Fitting a helical minibinder to a MOSC domain-containing protein

This site on a MOSC domain-containing protein poses a problem of mixed chemistry. It is built mostly from loops, with aromatic rings set among basic and acidic side chains, so a binder has to cover nonpolar surface without leaving nearby charges unpaired. None of the binders here has been made or tested; structures and outcomes alike are computed.

Target sequence: MKIQIKHIYISPGHNYYGRYGKGSLDHEIQEKEKIEVVAGKGVVGDRFFDYKEDYKGQITFFDWAVYEQVKEKVVKGELDPSAFRRNVMVSGVDLNELIGKRFEIDGVEFTGSGECSPCFWMDEACAEGTEEFLKGRGGLRARILTDGELFAGEYELRVLGDNE

Starting binder, 90 residues: NEEEEQREYLQYLLLRIDRMFASLIDQLEDMAGSADAAEKLEQIIQAHEQFKREMRRLGRRLKGKYLAKFEKWLALFDRSMQRRFAAAAQ

The predicted pose of the binder on its target:
């Protein structure tokens, strides 16, 4: 199926004495031209990279249409797509249909692990009612099966089969 | 300097909260359909309470706007988890 990756983001992790956090009191979210992914570990530089063995959320995807609905119907104003703290903003696919599937984008293979639950801070980051609005459409958590890179752009997403 | 140390410490505590939230959500999903779901739910609730106690203790090192931000995020986290626990108990 034909998809478009609209934006790619990294939400960096911090350590007790790290050098992160050059901006405000919020987590710094970085838009990237590309992200590097490592099989079994996650997105290089992201807060969940190499977090634990077989972690379900090595990479996260979010539906661009859902972002547009939150912006239009809930926030009714300005909303930065990075507010959701997902790695890949994508259009042209029903992300929930990828749960339990093995799929490929631009030579990088994934398995859909499950839905992202709306984060507890969504109403604060967006507007009151956002967490409730996102129930059932919070995005896709996935495991990474092959090393590679992802860029914003147009791709053919191929469903390779069911994940056992 | 003190401002940088406070900001970095806040970011560390916020990461701890993010990861605990992810962990508790995973545990709630895993217990669904389990024969011992009620016992598992009680264990998850206790882990959440223990975590909150630890976070409040660790948060005492924060000052001013950093403390205010931390307390706000911990409260948002707690409220979200309490709603999820209530839903899971039904």
């Amino acid at each position: 199926m034909k998809i478009q990756i609209k934006h790619i983001y990294i939400s960096p992790g911090h350590n007790y004495y790290g050098r992160y956090g050059k901006g405000s009191l919020d987590h710094e979210i970085q838009e990237k031209e590309k992200i590097e992914v490592v099989a079994g570990k996650g997105v290089v530089g992201d807060r969940f990279f190499d977090y634990k063995e077989d972690y379900k959320g090595q990479i996260t995807f979010f539906d661009w249409a859902v972002y547009e609905q939150v912006k239009e119907k809930v926030v009714k104003g300005e909303l930065d797509p990075s507010a959701f703290r997902r790695n890949v903003m994508v259009s042209g696919v029903d992300l929930n249909e990828l749960i339990g599937k093995r799929f490929e984008i631009d030579g990088v293979e994934f398995t859909g692990s499950g839905e992202c639950s709306p984060c507890f801070w969504m109403d604060e980051a967006c507007a009151e009612g956002t967490e409730e609005f996102l129930k059932g459409r919070g995005g896709l958590r996935a495991r990474i099966l092959t090393d590679g890179e992802l860029f914003a752009g147009e791709y053919e997403l191929r469903v390779l089969g069911d994940n056992e | 300097n003190e401002e940088e140390e406070q900001r970095e410490y806040l970011q560390y505590l916020l990461l701890r909260i993010d990861r605990m939230f992810a962990s508790l959500i995973d545990q709630l999903e895993d217990m669904a359909g389990s024969a011992d779901a009620a016992e598992k739910l009680e264990q998850i609730i206790q882990a959440h309470e223990q975590f909150k106690r630890e976070m409040r203790r660790l948060g005492r090192r924060l000052k001013g706007k950093y403390l205010a931000k931390f307390e706000k995020w911990l409260a948002l986290f707690d409220r979200s988890m309490q709603r999820r626990f209530a839903a899971a108990a039904q």

At the outset, the binder's helix 1 runs past the target's His14, Arg47, Phe48 and Arg85, while helix 3 meets its Phe120, Glu124 and Glu131. Each candidate is built on and compared with the baseline, the best design so far. All substitutions are in the binder.

1. With Q11M and F77V, the binder is predicted to fall far below the baseline. Gln11 originally rests on the target's His14, and Phe77 on its Phe120. The candidate has no reliable docked arrangement, so its new contacts cannot be read. Shrinking Phe77 may remove support for the target's ring, but the substitutions are not separated. Neither is kept.

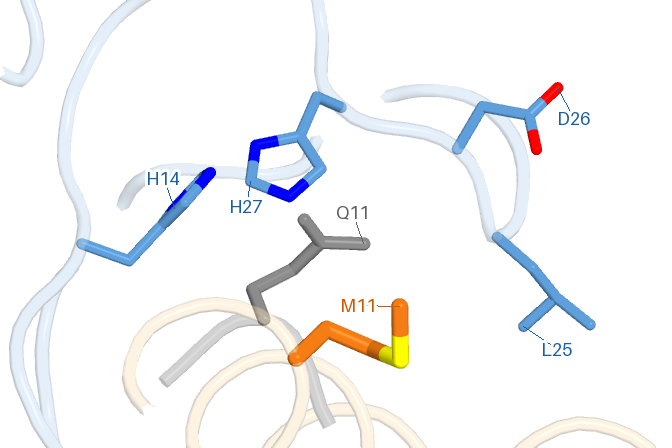
Q11M, overlaid on the earlier design's pose near target His14 and His27, with the old side chain gray, the new one orange and target residues blue. These views use one predicted model apiece and draw its polar contacts as dashes; the discussion ignores those that don't recur across predictions.

2. There is reason to expect that D26E leaves binding about as it is. Asp26 forms a salt bridge with the target's Arg141, whereas the longer glutamate pairs with its Lys52. Trading one basic partner for another plausibly gains nothing, and Asp26 stays.

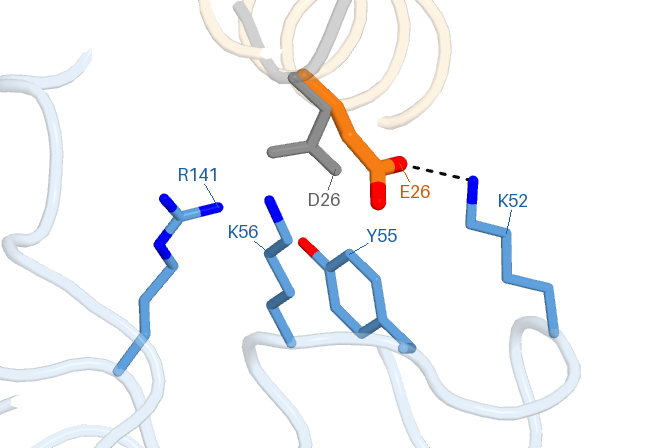
D26E with target Lys52, Tyr55, Lys56 and Arg141.

3. S23D makes predicted binding stronger. Ser23, on helix 1, has no lasting contact, but aspartate packs against the target's Tyr51, hydrogen-bonds to it and forms a salt bridge with its Lys52. A carboxylate suits this pair of donors, which seems to outweigh the lost contact between binder Leu76 and target Glu124. This becomes the baseline.

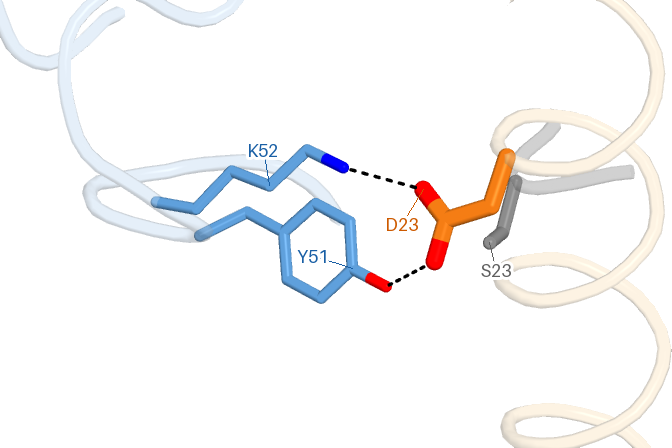
S23D with target Tyr51 and Lys52.

4. For L14F, I17L and D18E together, computed affinity improves on the baseline. Leu14 lies against the target's His14, whereas Phe14 settles against its Arg85, Phe120 and Trp121, a natural setting for an aromatic ring. Leu17 keeps isoleucine's contact with target Phe120. Asp18 touches target His14 and pairs with Arg47; Glu18 bridges both Arg47 and Arg85 and packs on Phe48.

The pose also shifts: binder Tyr12 and Leu15 now meet target His14, and binder Trp73 leaves Phe120, Trp121 and Glu124. The gain belongs to the set, and all three substitutions are carried forward.

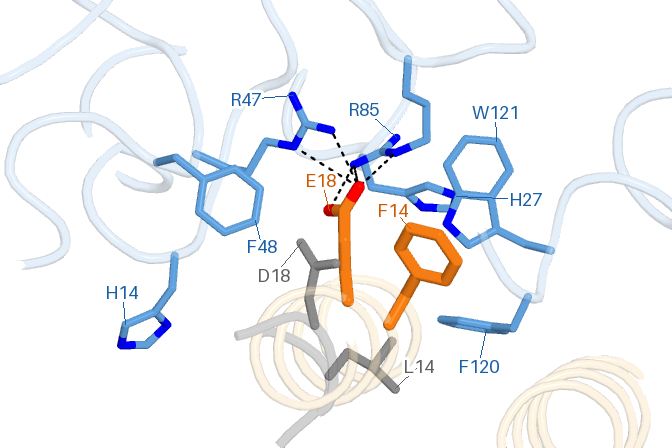
L14F and D18E with target His14, Arg47, Phe48, Arg85, Phe120 and Trp121.

5. Next come F14Y and A22E, and predicted affinity worsens. Tyr14 holds none of the contacts Phe14 makes with the target's Arg85, Phe120 and Trp121, perhaps because its hydroxyl is hard to accommodate. Glu22 keeps alanine's packing on target Phe48 and adds a salt bridge to Arg141, but binder Leu15 and Leu76 lose their contacts. Either substitution could be responsible, and both are dropped.

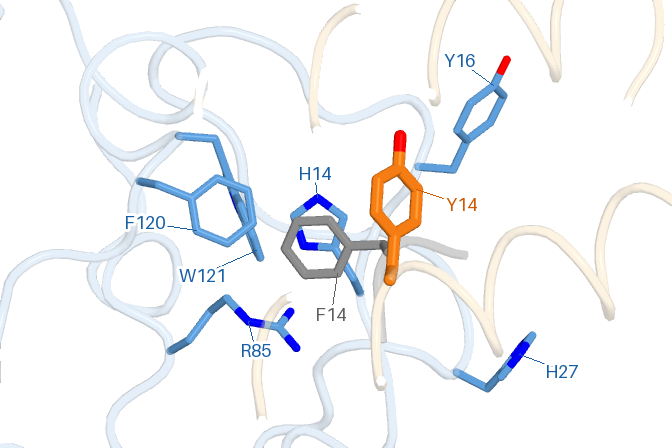
F14Y with target Arg85, Phe120 and Trp121.

6. With R7Q, E8Q and A75S, the modelled binder performs like the baseline. None of the original residues holds the target steadily. Gln7 now packs on target Leu25, Gln8 grazes Tyr17, and Ser75 remains unengaged. These contacts look too peripheral to matter, and the baseline stands.

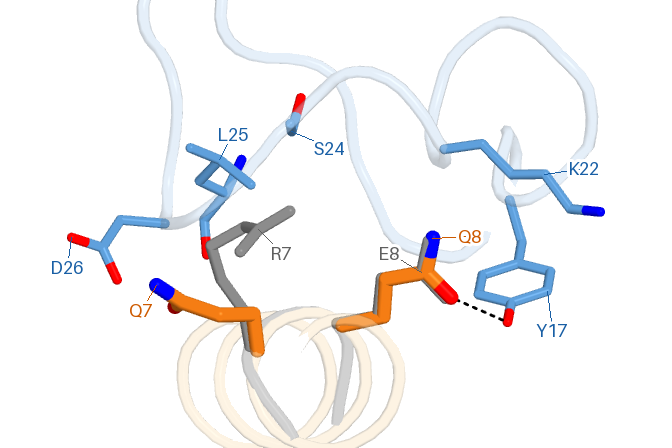
R7Q and E8Q with target Tyr17, Lys22 and Leu25.

7. We can expect Q11I with L76A to make binding neither stronger nor weaker. Gln11 packs on the target's His27, and isoleucine touches both His14 and His27. On helix 3, Ala76 still reaches target Phe120, suggesting that leucine's full bulk is not essential. Neither is adopted.

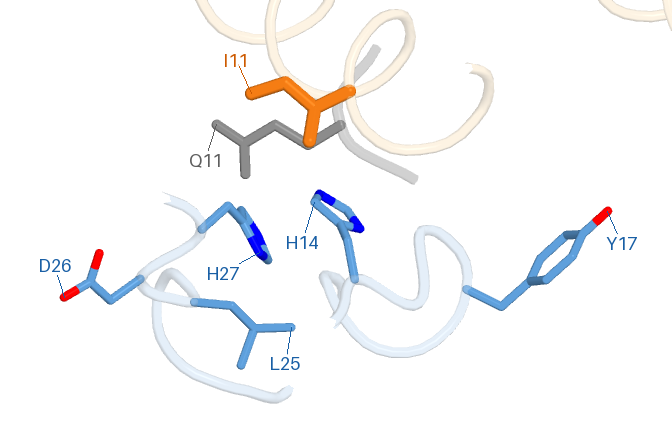
Q11I with target His14 and His27.

8. F21D and D30N make no appreciable difference to predicted binding. Asp21 retains phenylalanine's contact with target Phe120 but not Cys119, and Asn30 only brushes target Lys56, where aspartate forms a salt bridge. Binder Ala22 and Leu76 lose packing too. The contacts do not explain why these losses are tolerated. The baseline is retained.

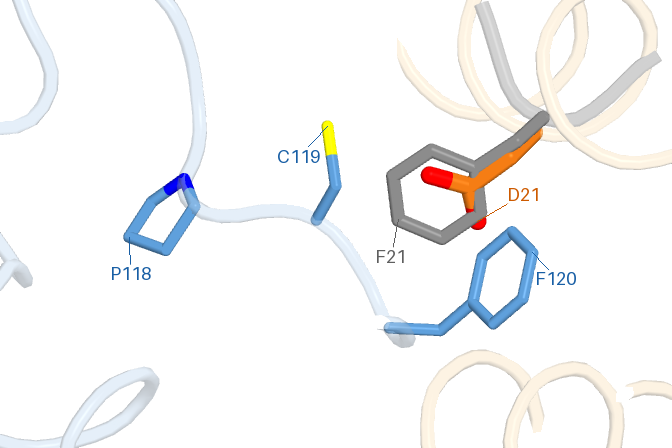
F21D with target Pro118, Cys119 and Phe120.

9. For E8P, I25L and D26M, computed affinity declines. Pro8 replaces an unengaged glutamate and skims target Tyr17 and Leu25, while binder position 25 hardly meets Ser117 in either form. Met26 exchanges a salt bridge with target Arg141 for packing on Tyr55, Lys56 and Arg141, and binder Glu29 takes up the bridge. Proline may disturb helix 1, or methionine may suit this basic patch poorly. The set is discarded.

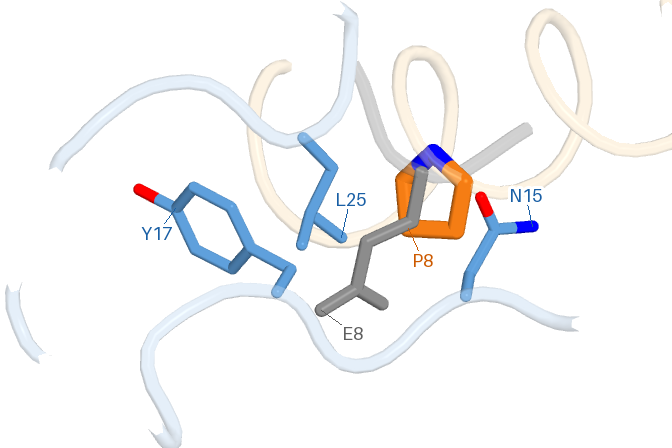
E8P with target Asn15, Tyr17 and Leu25.

10. E18D is tried alone, and predicted affinity drops. Aspartate keeps the salt bridge to target Arg47 and gains a hydrogen bond to Trp121, but gives up Arg85 and Phe48. Binder Phe14 and Leu76 also come off target Phe120. Since the charge is unchanged, glutamate's extra methylene probably matters, letting it serve both arginines in this pose. Glu18 stays.

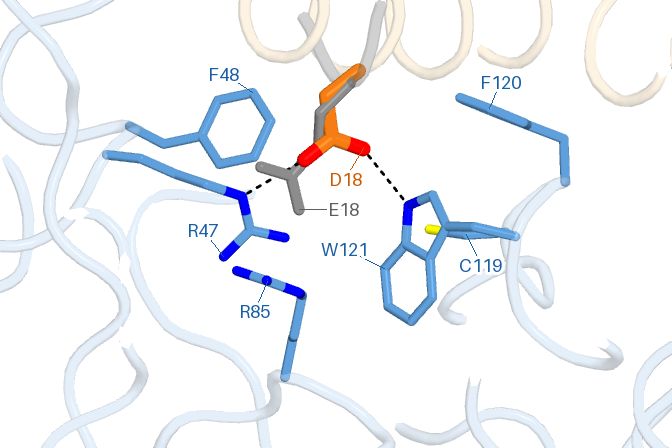
E18D with target Arg47, Phe48, Arg85 and Trp121.

11. The candidate with Q11T and R19Q is predicted to match the baseline. Thr11 gives up glutamine's packing on target His27 and just grazes Glu28. Gln19 loses arginine's hydrogen bond to the backbone of target Arg47 but still lies on Phe48 and Tyr51, so packing may count for more here than charge. Neither is kept.

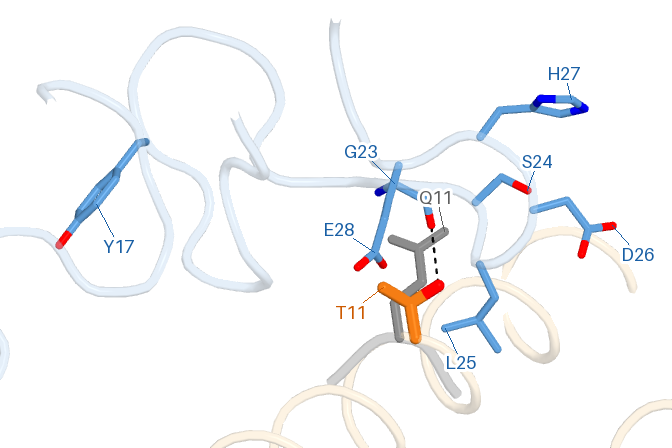
Q11T with target His27 and Glu28.

12. There is reason to expect that R19K with K72L strengthens binding. Lys19 preserves the hydrogen bond to the target's Arg47 backbone and the packing on Phe48 and Tyr51, and now packs on Arg47 as well. Leu72 still lies against target Glu124 but cannot form lysine's salt bridge. Binder Lys69 supplies that instead, and Trp73 packs on and hydrogen-bonds to the same glutamate, although binder Arg83 loses its bridge to target Glu131. Either rearrangement could account for the gain, and the pair enters the baseline.

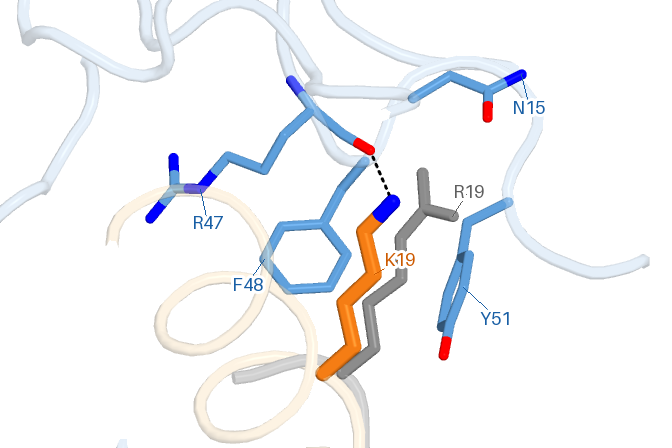
R19K with target Arg47, Phe48 and Tyr51.

13. E8Q, F21Q and I25D leave predicted binding essentially unchanged. Glu8 has a backbone hydrogen bond with target His14 in this baseline, whereas Gln8 packs on Tyr16. Gln21 loses target Cys119 but stays on Phe120 and hydrogen-bonds to its backbone, and Asp25, like isoleucine, scarcely reaches Ser117. Position 21 again appears to tolerate a polar residue. The baseline holds.

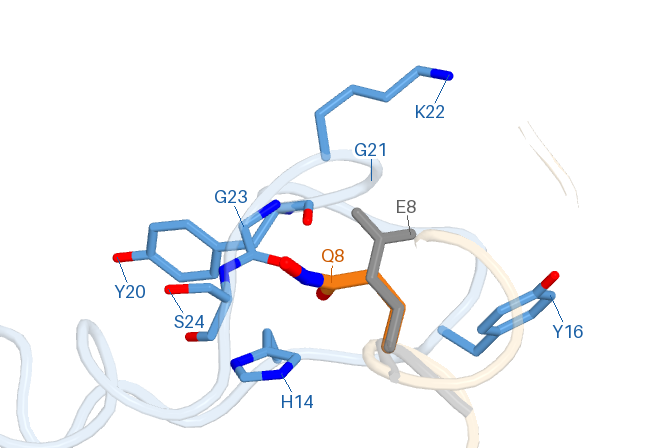
E8Q with target His14, Tyr16 and Tyr20.

14. For R7Q alone, computed affinity stays near the baseline. Neither arginine nor glutamine engages the target steadily from this early part of helix 1, which fits the lack of effect. Arg7 remains.

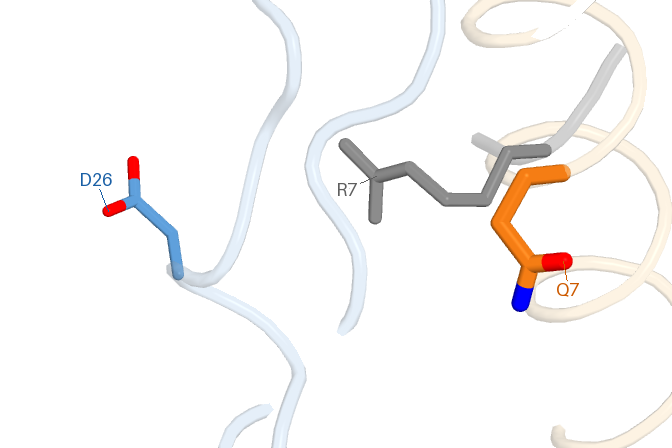
R7Q with target Asp26.

15. With E8Q and K69R, predicted affinity is maintained. Gln8 trades the backbone hydrogen bond with target His14 for glancing contacts with that residue and the loop around Gly21. Arg69 pairs with target Glu124 just as lysine does, so either base seems to serve. Neither substitution is taken up.

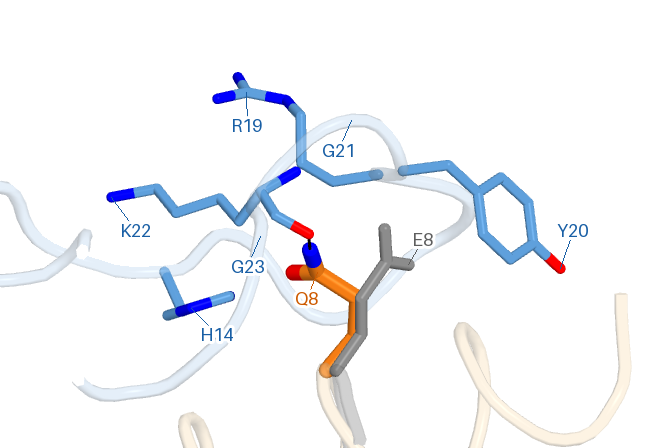
E8Q with target His14, Tyr20, Gly21 and Lys22.

16. Carrying A22S, L76I and R79Q, the modelled binder underperforms the baseline. Ser22 stays on target Phe48 and adds hydrogen bonds to Tyr55 and Arg141, while Ile76 keeps leucine's contact with Phe120. Gln79, however, loses arginine's salt bridges to target Asp123 and Glu128. Binder Arg83 regains target Glu131, but binder Glu8 and Trp73 lose hydrogen bonds. Removing a positive charge beside the acidic patch is a plausible cause, though not an isolated one. The set is dropped.

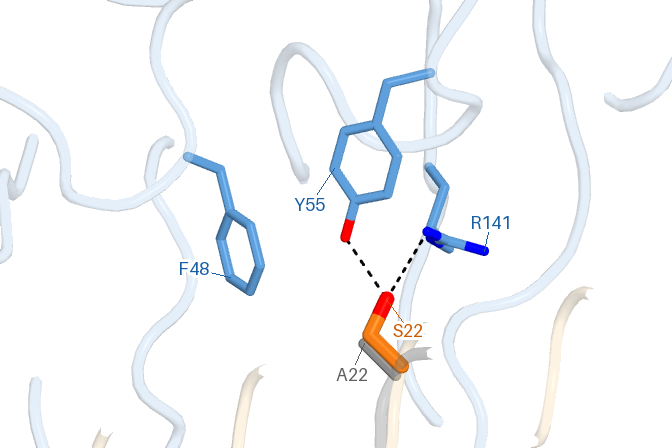
A22S with target Phe48, Tyr55 and Arg141.

17. We can expect E18D with K19R to weaken binding. Asp18 again keeps target Arg47 and hydrogen-bonds to Trp121 while losing Arg85 and glutamate's packing. Arg19 retains the backbone hydrogen bond and aromatic contacts but no longer packs on target Arg47. Candidate 10 suggests that E18D could suffice to explain the decline, so arginine's share is uncertain. Glu18 and Lys19 stay.

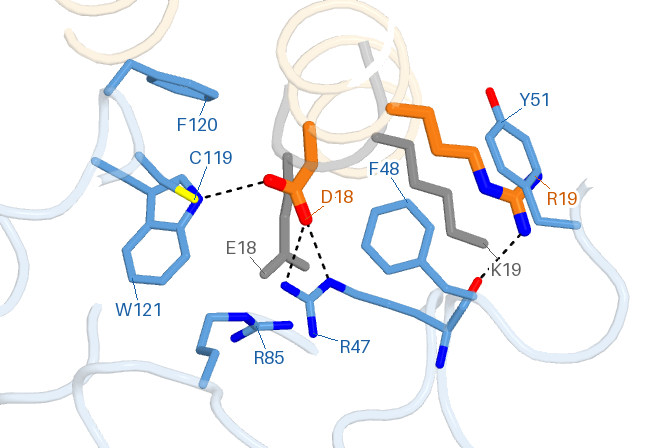
E18D and K19R with target Arg47, Phe48, Tyr51, Arg85 and Trp121.

18. With E5R and Q11A, predicted affinity holds level. Position 5 has no lasting target contact with either charge. Ala11 packs on target His27, where glutamine only brushes His14 and His27. Position 11 has now tolerated isoleucine, threonine and alanine, which casts suspicion on F77V in candidate 1 without clearing methionine. The baseline is unchanged.

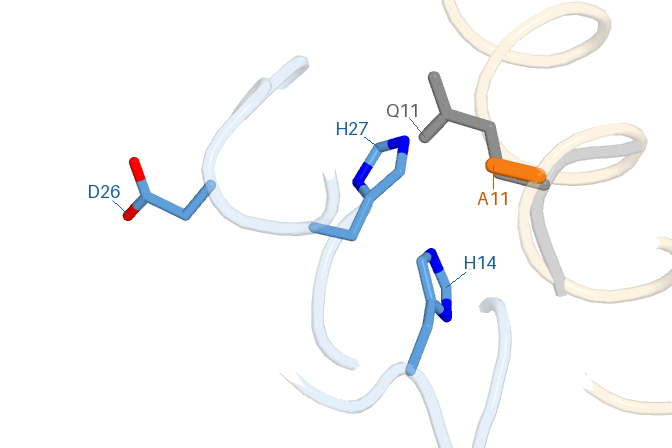
Q11A with target His14 and His27.

The best design is candidate 12, which carries L14F, I17L, D18E, R19K, S23D and K72L. It has a confidently modelled interface and is predicted to bind far better than the starting binder.

Final sequence: NEEEEQREYLQYLFLRLEKMFADLIDQLEDMAGSADAAEKLEQIIQAHEQFKREMRRLGRRLKGKYLAKFELWLALFDRSMQRRFAAAAQ

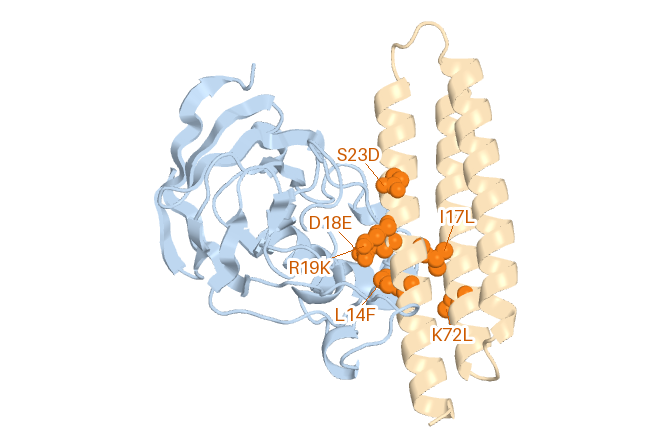
The final complex, with the target pale blue, the binder pale orange and side chains that differ from the start shown as orange spheres.

On helix 1, the predictions favor acids that reach the target's basic residues. The clearest evidence, from single substitutions, is for Glu18 spanning target Arg47 and Arg85, and for Asp23 meeting target Tyr51 and Lys52. Either acid serves at binder position 26. With evidence only from combined substitutions, they also favor Phe14 against target Arg85, Phe120 and Trp121, and Lys19 lying along target Arg47, Phe48 and Tyr51.

Around the target's Phe120, the preferred design places nonpolar side chains at binder positions 17, 76 and 77. Helix 3 otherwise answers the target's acids: a base at 69, with Leu72 and Trp73, meets Glu124, Arg79 pairs with Asp123 and Glu128, and Arg84 pairs with Glu131. Binder positions 5, 7, 11 and 21 appear permissive.

The predictions argue most directly against shortening Glu18. They also suggest caution with Val77, Tyr14, Pro8, Met26, a polar residue at 22 or a neutral one at 79, although each of these appears only alongside other changes.